# Substitutions in a minibinder against ribosomal protein eL30

The target was the eukaryotic large ribosomal subunit protein eL30.

Target sequence: MVAAKKTKKSLESINSRLQLVMKSGKYVLGYKQSQKMIRQGKAKLVILANNCPALRKSEIEYYAMLSKTGVHHYSGNNIELGTACGKYYRVCTLAIIDPGDSDIIRSMPDQQQGEK

Starting binder sequence: GPSEEEIYEEFAGYSDEELRRFLDRFADRIRRIARLLRNGGGESPAYLARLRRFFARFKRLRRIVLRVLERRRLRQ

Predicted complex (target, then binder):
């Protein structure tokens, strides 16, 4: 039982909500599709891995600012985020279109972005 | 965040064509944010502050890209 107990509890809360989005909601994975959904006003929340490249992150943040879309900076890297999405590949960026049964949007505990 | 030197070296790896596309993009964003700030009555102070941060960011990025292109021209 290492630091994983506290970090795991925090990540499990977000990861569980994310998995529910994957099962019951609508989403896109990847930089290009996420940016497209934000610009079209369809994204409710965008999630960025902690190792998302700086220019790519800046692009997403810009379009999210314009559309007043929330941005969550995931504490894990693109491998951990991919696993949280139930995927066997890395996910650096994703956009949630419809959270389905998940309360992930209401429950964003660590994002201090000011407003939507 | 990355230093100005780190950003410069990243842009130095792009072609002149790519750099000019960055310039156009940043210029468009600077103009758009300026309009939003002028028309920003009714927006929250936090949102206006975020707009100003992006305005400064794109002006800085544009300046750095221009420096890369100018240094390439002087080497020719």

All structures and changes in binding described here were computed predictions, and none was checked by experiment.

## Step 1: S44N and Y47K

Versus the starting design, the first incumbent, the S44N/Y47K variant was predicted to be the weaker binder. In a binder loop, S44 had hydrogen-bonded to target E115, while Y47 on helix 3 had lain against target M65 and K68 and bonded to the M65 backbone. Neither replacement kept a steady contact, and binder E43 lost its salt bridge to target K68. Loosening this whole edge probably explained the result.

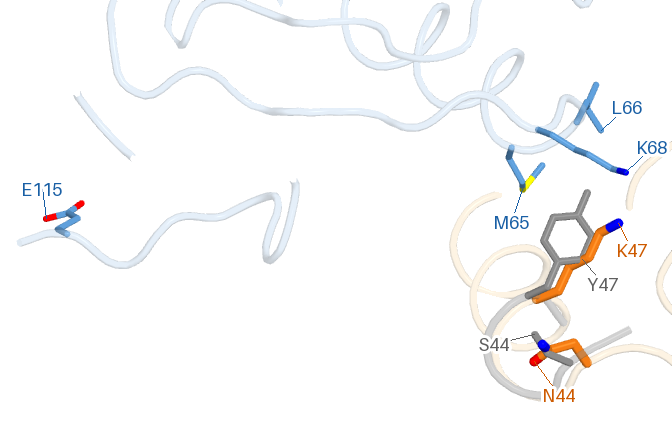
Y47K and S44N near target M65, L66, K68 and E115, with old side chains gray, new ones orange and target residues blue. Each close-up shows one of several predicted models, with close polar atoms joined by dashes; some don't hold up in repeat predictions, and the text doesn't count them.

## Step 2: Y14W and R29L

The computed outcome of Y14W with R29L was a greatly destabilized complex. Binder Y14, in a loop, had only grazed target L55, but R29 on helix 2 had formed a salt bridge with target E59, rested on Y62 and hydrogen-bonded to Y63. The variant could not be placed reliably, so its contacts were unknown. Leucine cannot make those polar interactions, although the bulkier tryptophan may also have contributed.

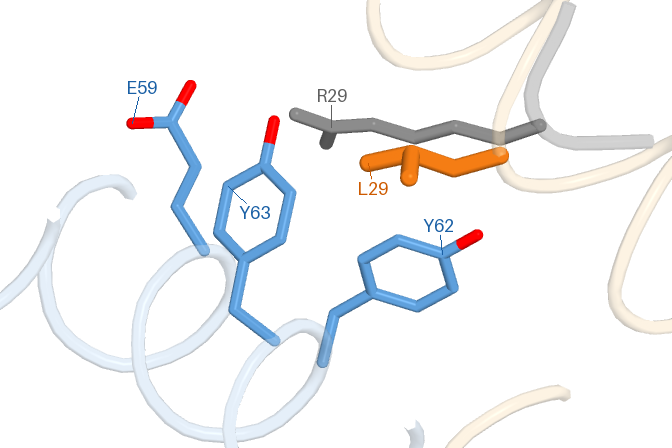
R29L beside target E59, Y62 and Y63.

## Step 3: R25K and R29H

Given R25K and R29H, the variant was expected to surpass the incumbent in binding. On helix 2, K25 gave up the arginine's salt bridge to target E59. H29 replaced its own predecessor's bridge with a hydrogen bond and nestled against target E59, Y62 and Y63. A compact polar ring may have suited this acidic, aromatic patch, even as binder Y47 lost its backbone bond to target M65 and its contact with K68. Both substitutions were carried forward.

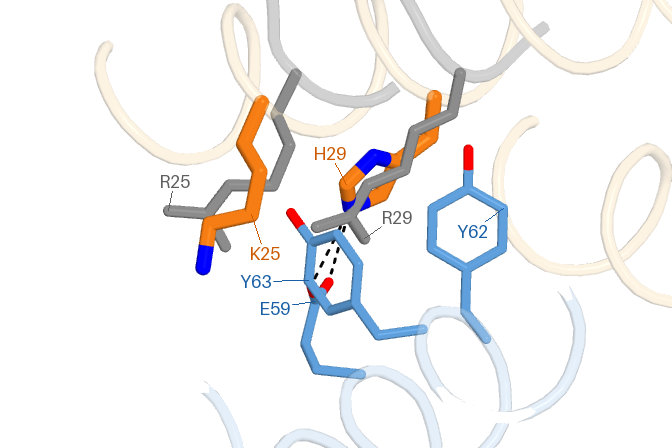
R29H and R25K with target E59, Y62 and Y63.

## Step 4: H29Y and F58K

Against the new incumbent, H29Y with F58K was modelled as the weaker binder. Y29 still bonded to target E59 and touched Y62, but no longer Y63. On helix 3, K58 traded the phenylalanine's packing against target Y62 for a hydrogen bond and contact with target S58. The binder shifted, bringing its E10 onto target P53 and A54. Reduced cover of the target tyrosines was a plausible cost.

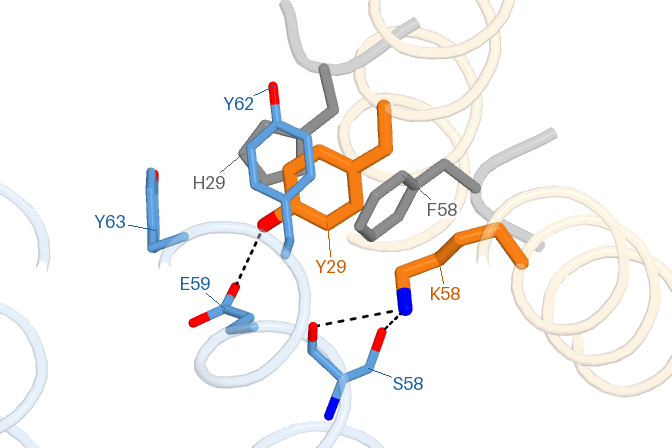
H29Y and F58K among target S58, E59, Y62 and Y63.

## Step 5: F11L and H29Q

Together, F11L and H29Q were predicted to destabilize the complex. L11 on helix 1 met target L55, as the phenylalanine had. Q29 touched target Y62 and hydrogen-bonded to Y63 but let go of E59. New bonds from binder E10 to the target backbone at A54 and L55 apparently did not make up for losing one or both rings.

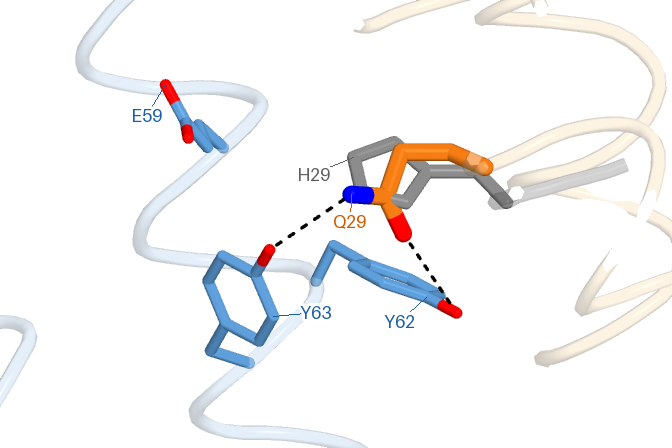
H29Q facing target E59, Y62 and Y63.

## Step 6: K25H and R32G

With K25H and R32G, the variant was expected to fall far short of the incumbent. H25 hydrogen-bonded to and pressed against target E59, which the lysine had scarcely reached, but G32 lost the arginine's contact with target L66. Glycine also favors helices poorly, so it may have both uncovered that leucine and unsettled binder helix 2, though its effect was not isolated.

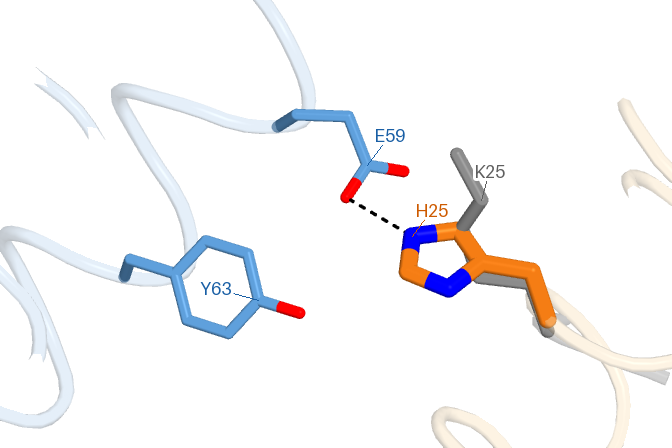
K25H near target E59 and Y63.

## Step 7: E10F and R50M

Compared with the incumbent, E10F with R50M was predicted to bind about equally well, and was not kept. F10 on helix 1 lay against target L55 and M50 on helix 3 against target M65, just as their predecessors had, while binder Y47 regained target K68. The aliphatic stems of glutamate and arginine may already have supplied the useful packing.

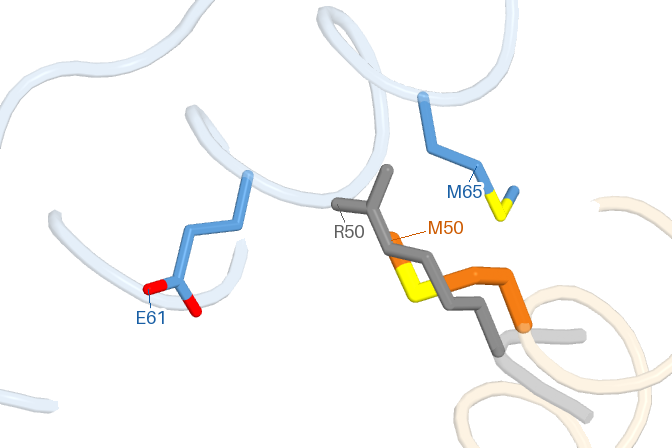
R50M beside target E61 and M65.

## Step 8: K25H and R50L

The modelled effect of K25H with R50L was a less stable complex. H25 again bonded to target E59, L50 preserved the contact with target M65, and binder Y47 recovered its interactions with target K68 and the M65 backbone. These contacts did not explain the decline. Both variants carrying H25 had now fared poorly, so glycine may not have been the only problem in step 6.

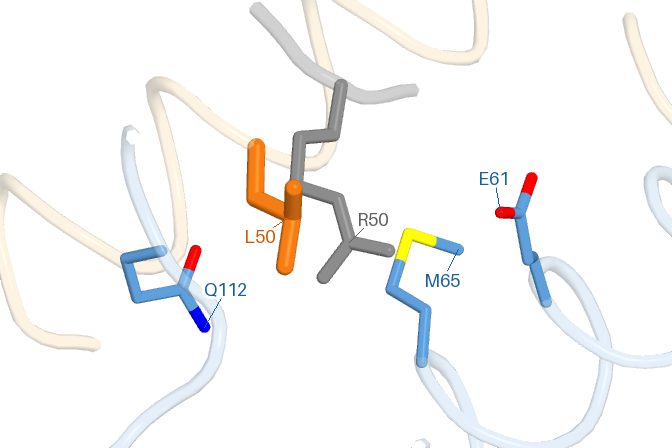
R50L with target E61, M65 and Q112.

## Step 9: I33V and L36Y

Given I33V and L36Y, both on helix 2, binding was expected to fall below the incumbent's. V33 still met target Y62, and Y36 settled against target L66, which the leucine had only brushed. The contacts offered no clear cause, although valine's smaller surface or the cost of accommodating a tyrosine could have mattered.

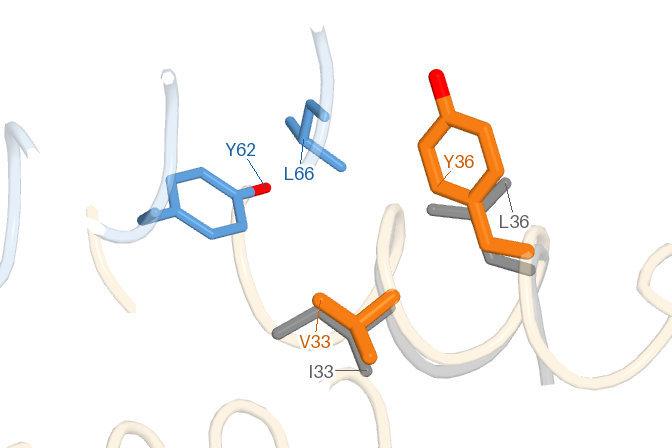
I33V and L36Y next to target Y62 and L66.

## Step 10: E43K and F54R

Versus the incumbent, E43K with F54R was predicted to be a much weaker binder, and no trustworthy bound arrangement emerged. Binder F54 on helix 3 had spanned target E61, Y62 and M65, so arginine would have put a charge into a largely nonpolar contact. Binder loop residue E43 could pair with target K68, which a lysine would tend to repel. Either change could have been responsible.

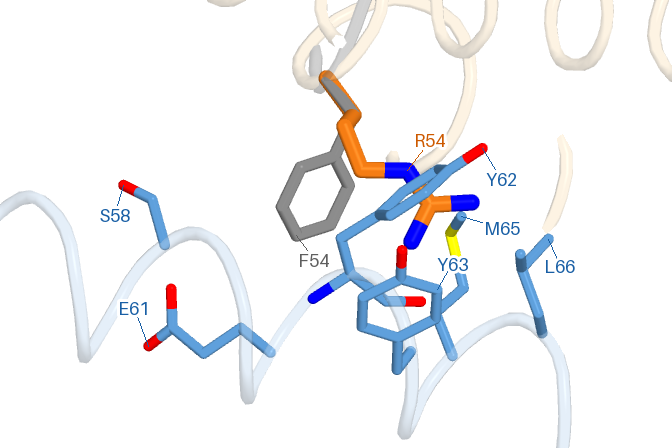
F54R, with the variant overlaid on the earlier design's pose, near target S58, E61, Y62, Y63, M65 and L66.

## Step 11: Y47F and R57T

Y47F with R57T left the computed stability of the complex about unchanged, and the incumbent stayed. F47 retained the contact with target M65 without a hydroxyl. Further along helix 3, T57 lost the arginine's salt bridge to target E61 and hydrogen bond to S58. Those polar interactions may have been worth little, as often happens where water competes.

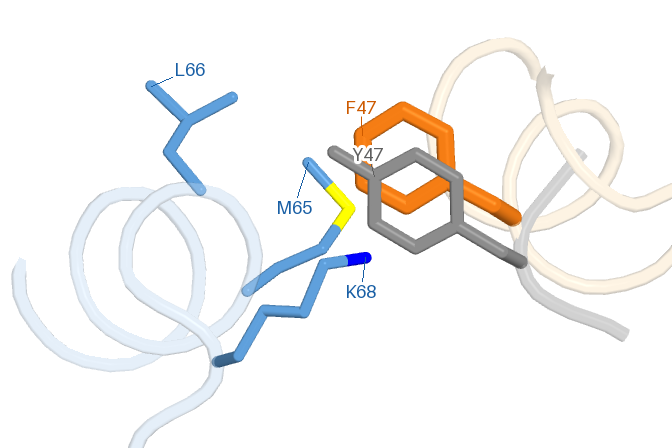
Y47F alongside target M65, L66 and K68.

## Step 12: I33V and F58Y

Carrying I33V and F58Y, the variant was expected to roughly equal the incumbent in binding, and was not adopted. V33 only skimmed target Y62 and M65. Binder Y58 left target Y62 for S58, hydrogen-bonding to the backbone there and to target E59, while binder I7 and E10 gained contacts with target A54. These gains may have offset the thinner packing around target Y62.

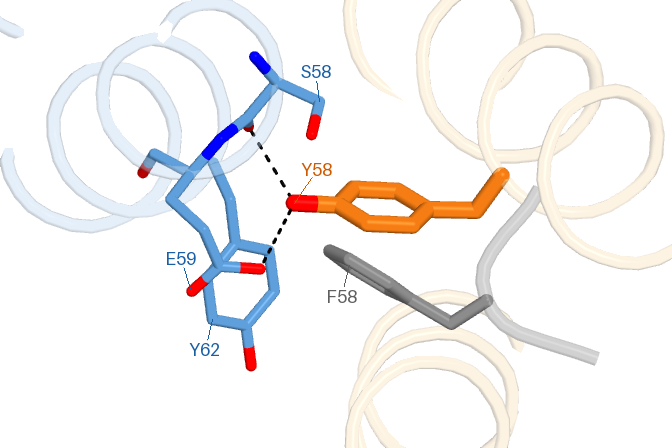
F58Y with target S58, E59 and Y62.

## Step 13: K25R and I33L

Relative to the incumbent, K25R with I33L was predicted to be the stronger binder. Restoring R25 restored the salt bridge to target E59, which lysine had hardly touched. L33 stayed against target Y62 with a differently branched side chain, and binder E10 gained packing with target P53 and A54 and a bond to the A54 backbone. Arginine's reach and leucine's preference for helices could both have helped. Both were carried forward, joining H29.

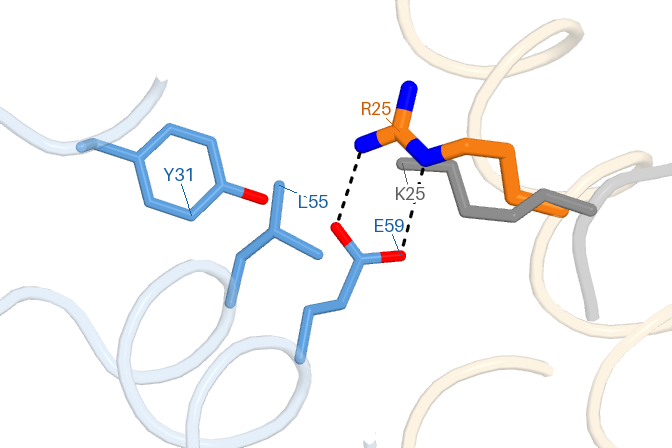
K25R near target Y31, L55 and E59.

## Step 14: P2Y and Y47F

The predicted outcome of P2Y with Y47F was a severely destabilized complex. At the binder's N-terminus, proline had just grazed target A54, whereas Y2 lay against target A54 and K57. F47 kept target M65, and binder L61 gained target L55. Nothing in these contacts accounted for so large a loss, particularly as Y47F had been tolerated in step 11.

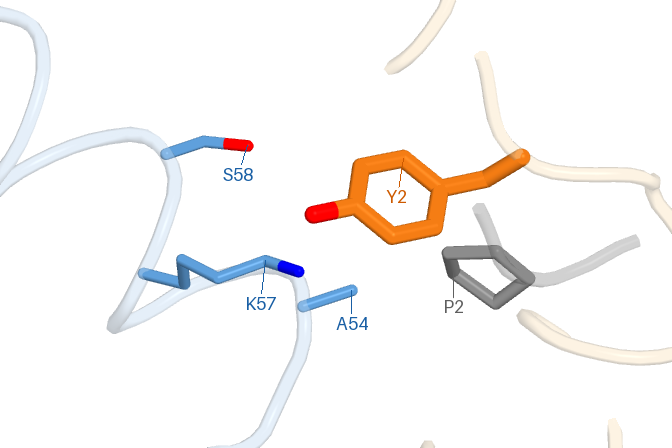
P2Y beside target A54, K57 and S58.

## Step 15: P2Y and R57T

Given P2Y and R57T, the variant was expected to bind about as well as the incumbent, which was retained. Y2 rested on target A54 and this time bonded to the backbone of target C52, while T57 again gave up the salt bridge to target E61. Each substitution from step 14 had thus been tolerated in another setting, suggesting that its effect depended on context.

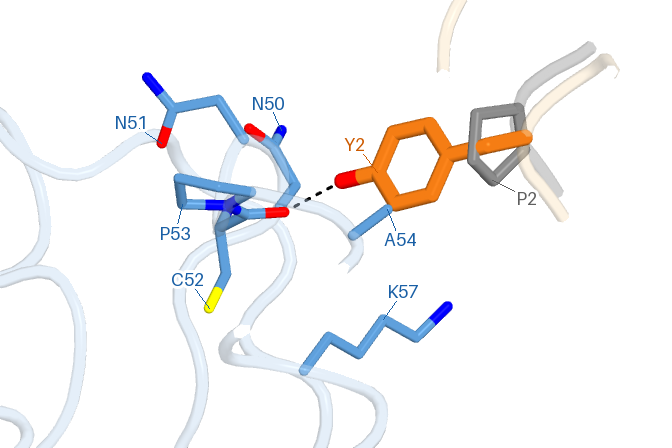
P2Y with target N50, N51, C52, P53, A54 and K57.

## Step 16: G13R and F54I

Beside the incumbent, G13R with F54I was modelled as a comparable binder, and was not kept. Position 13 on helix 1 made no lasting target contact in either form. I54 covered target E61, Y62 and M65 as phenylalanine had, amid some gains and losses elsewhere. A substantial hydrophobic side chain therefore seemed sufficient there, even without an aromatic ring.

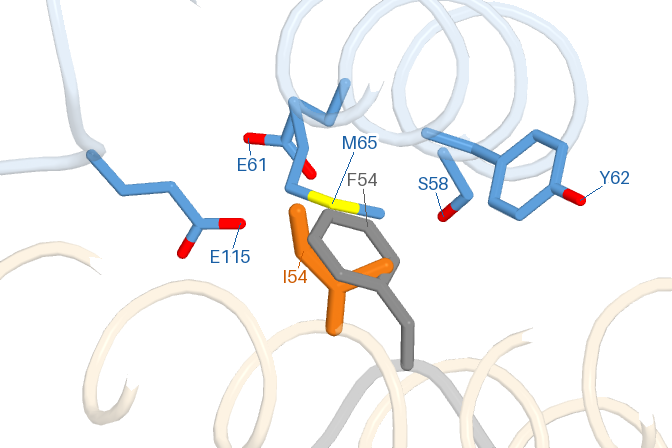
F54I among target S58, E61, Y62, M65 and E115.

## Step 17: L51A and R57D

L51A and R57D, both on helix 3, were computed to destabilize the complex. A51 still touched target M65, D57 lost the bridge to target E61, and binder E10 withdrew from target P53 and A54. Because the threonine variants had tolerated losing that bridge, likelier causes were alanine's small surface or repulsion between the aspartate and target E61.

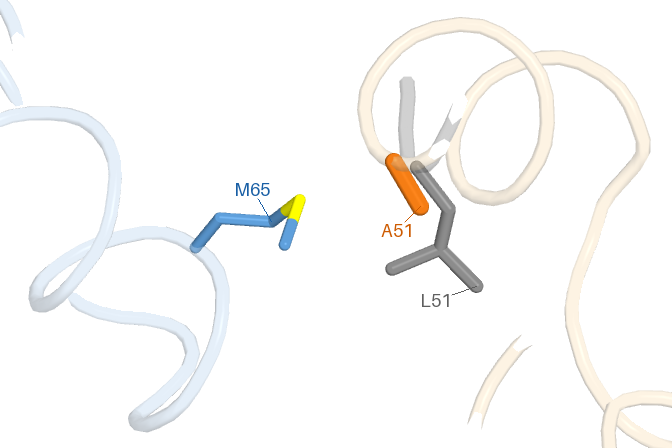
L51A next to target M65.

## Step 18: L37I and R75H

With L37I and R75H, the variant was expected to roughly match the incumbent in binding, and neither was adopted. Binder positions 37 on helix 2 and 75 on helix 3 had no persistent contact with the target before or after, consistent with the neutral result.

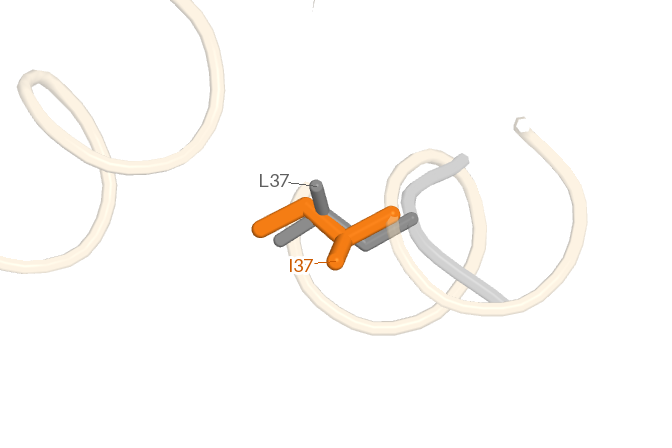
L37I, with no target residue near enough to be drawn.

## Step 19: F11Q and F22M

Versus the incumbent, F11Q with F22M was predicted to bind more weakly. Both phenylalanines, from helices 1 and 2, had leaned on target L55. M22 maintained that contact, but polar Q11 nearly lost it. Poorer burial of the leucine was a reasonable explanation, despite new contacts that included binder L61 with target L55 and binder F26 with target E59.

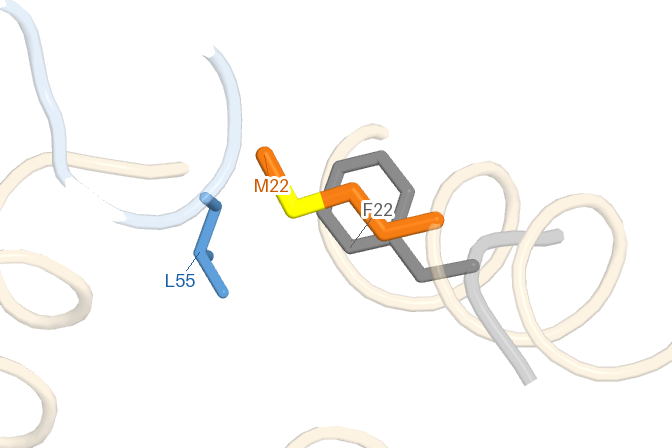
F22M beside target L55.

## The final design and what the target favors

The best design came from step 13 and was predicted to bind far better than the start, with a confidently modelled interface. Because position 25 had returned to arginine, it differed only by R29H and I33L.

Final binder sequence: GPSEEEIYEEFAGYSDEELRRFLDRFADHIRRLARLLRNGGGESPAYLARLRRFFARFKRLRRIVLRVLERRRLRQ

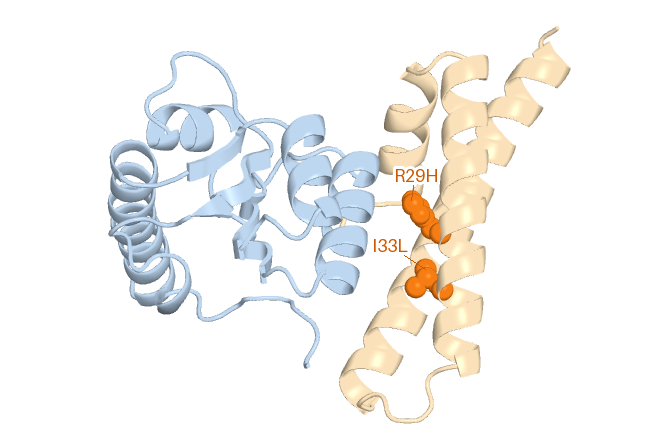
The whole final complex, with the target pale blue, the binder pale orange and the side chains that differ from the start as orange spheres.

The predictions favored nonpolar cover over the target's helical face. Binder F11, F22 and F26 gathered around target L55; binder L33, F54 and F58 met target Y62; and binder Y47, R50, L51 and F54 surrounded target M65. Binder R32 covered target L66, while binder E10 bonded to the target backbone at A54 and L55. Position 54 appeared to accept either phenylalanine or isoleucine. At target E59, the preferred combination was an arginine at binder position 25 for the salt bridge and a histidine at 29, which could hydrogen-bond while lying against target Y62 and Y63.

The predictions disfavored variants that put charged or polar side chains in place of the binder's aromatic residues at 11, 47, 54 or 58, shrank 32 or 51, replaced H29, or placed histidine at 25 or an acid at 57. Because substitutions came in pairs, these single-position lessons remained inferences. Added contacts alone were a poor guide, since several variants gained them and were still predicted to bind less well.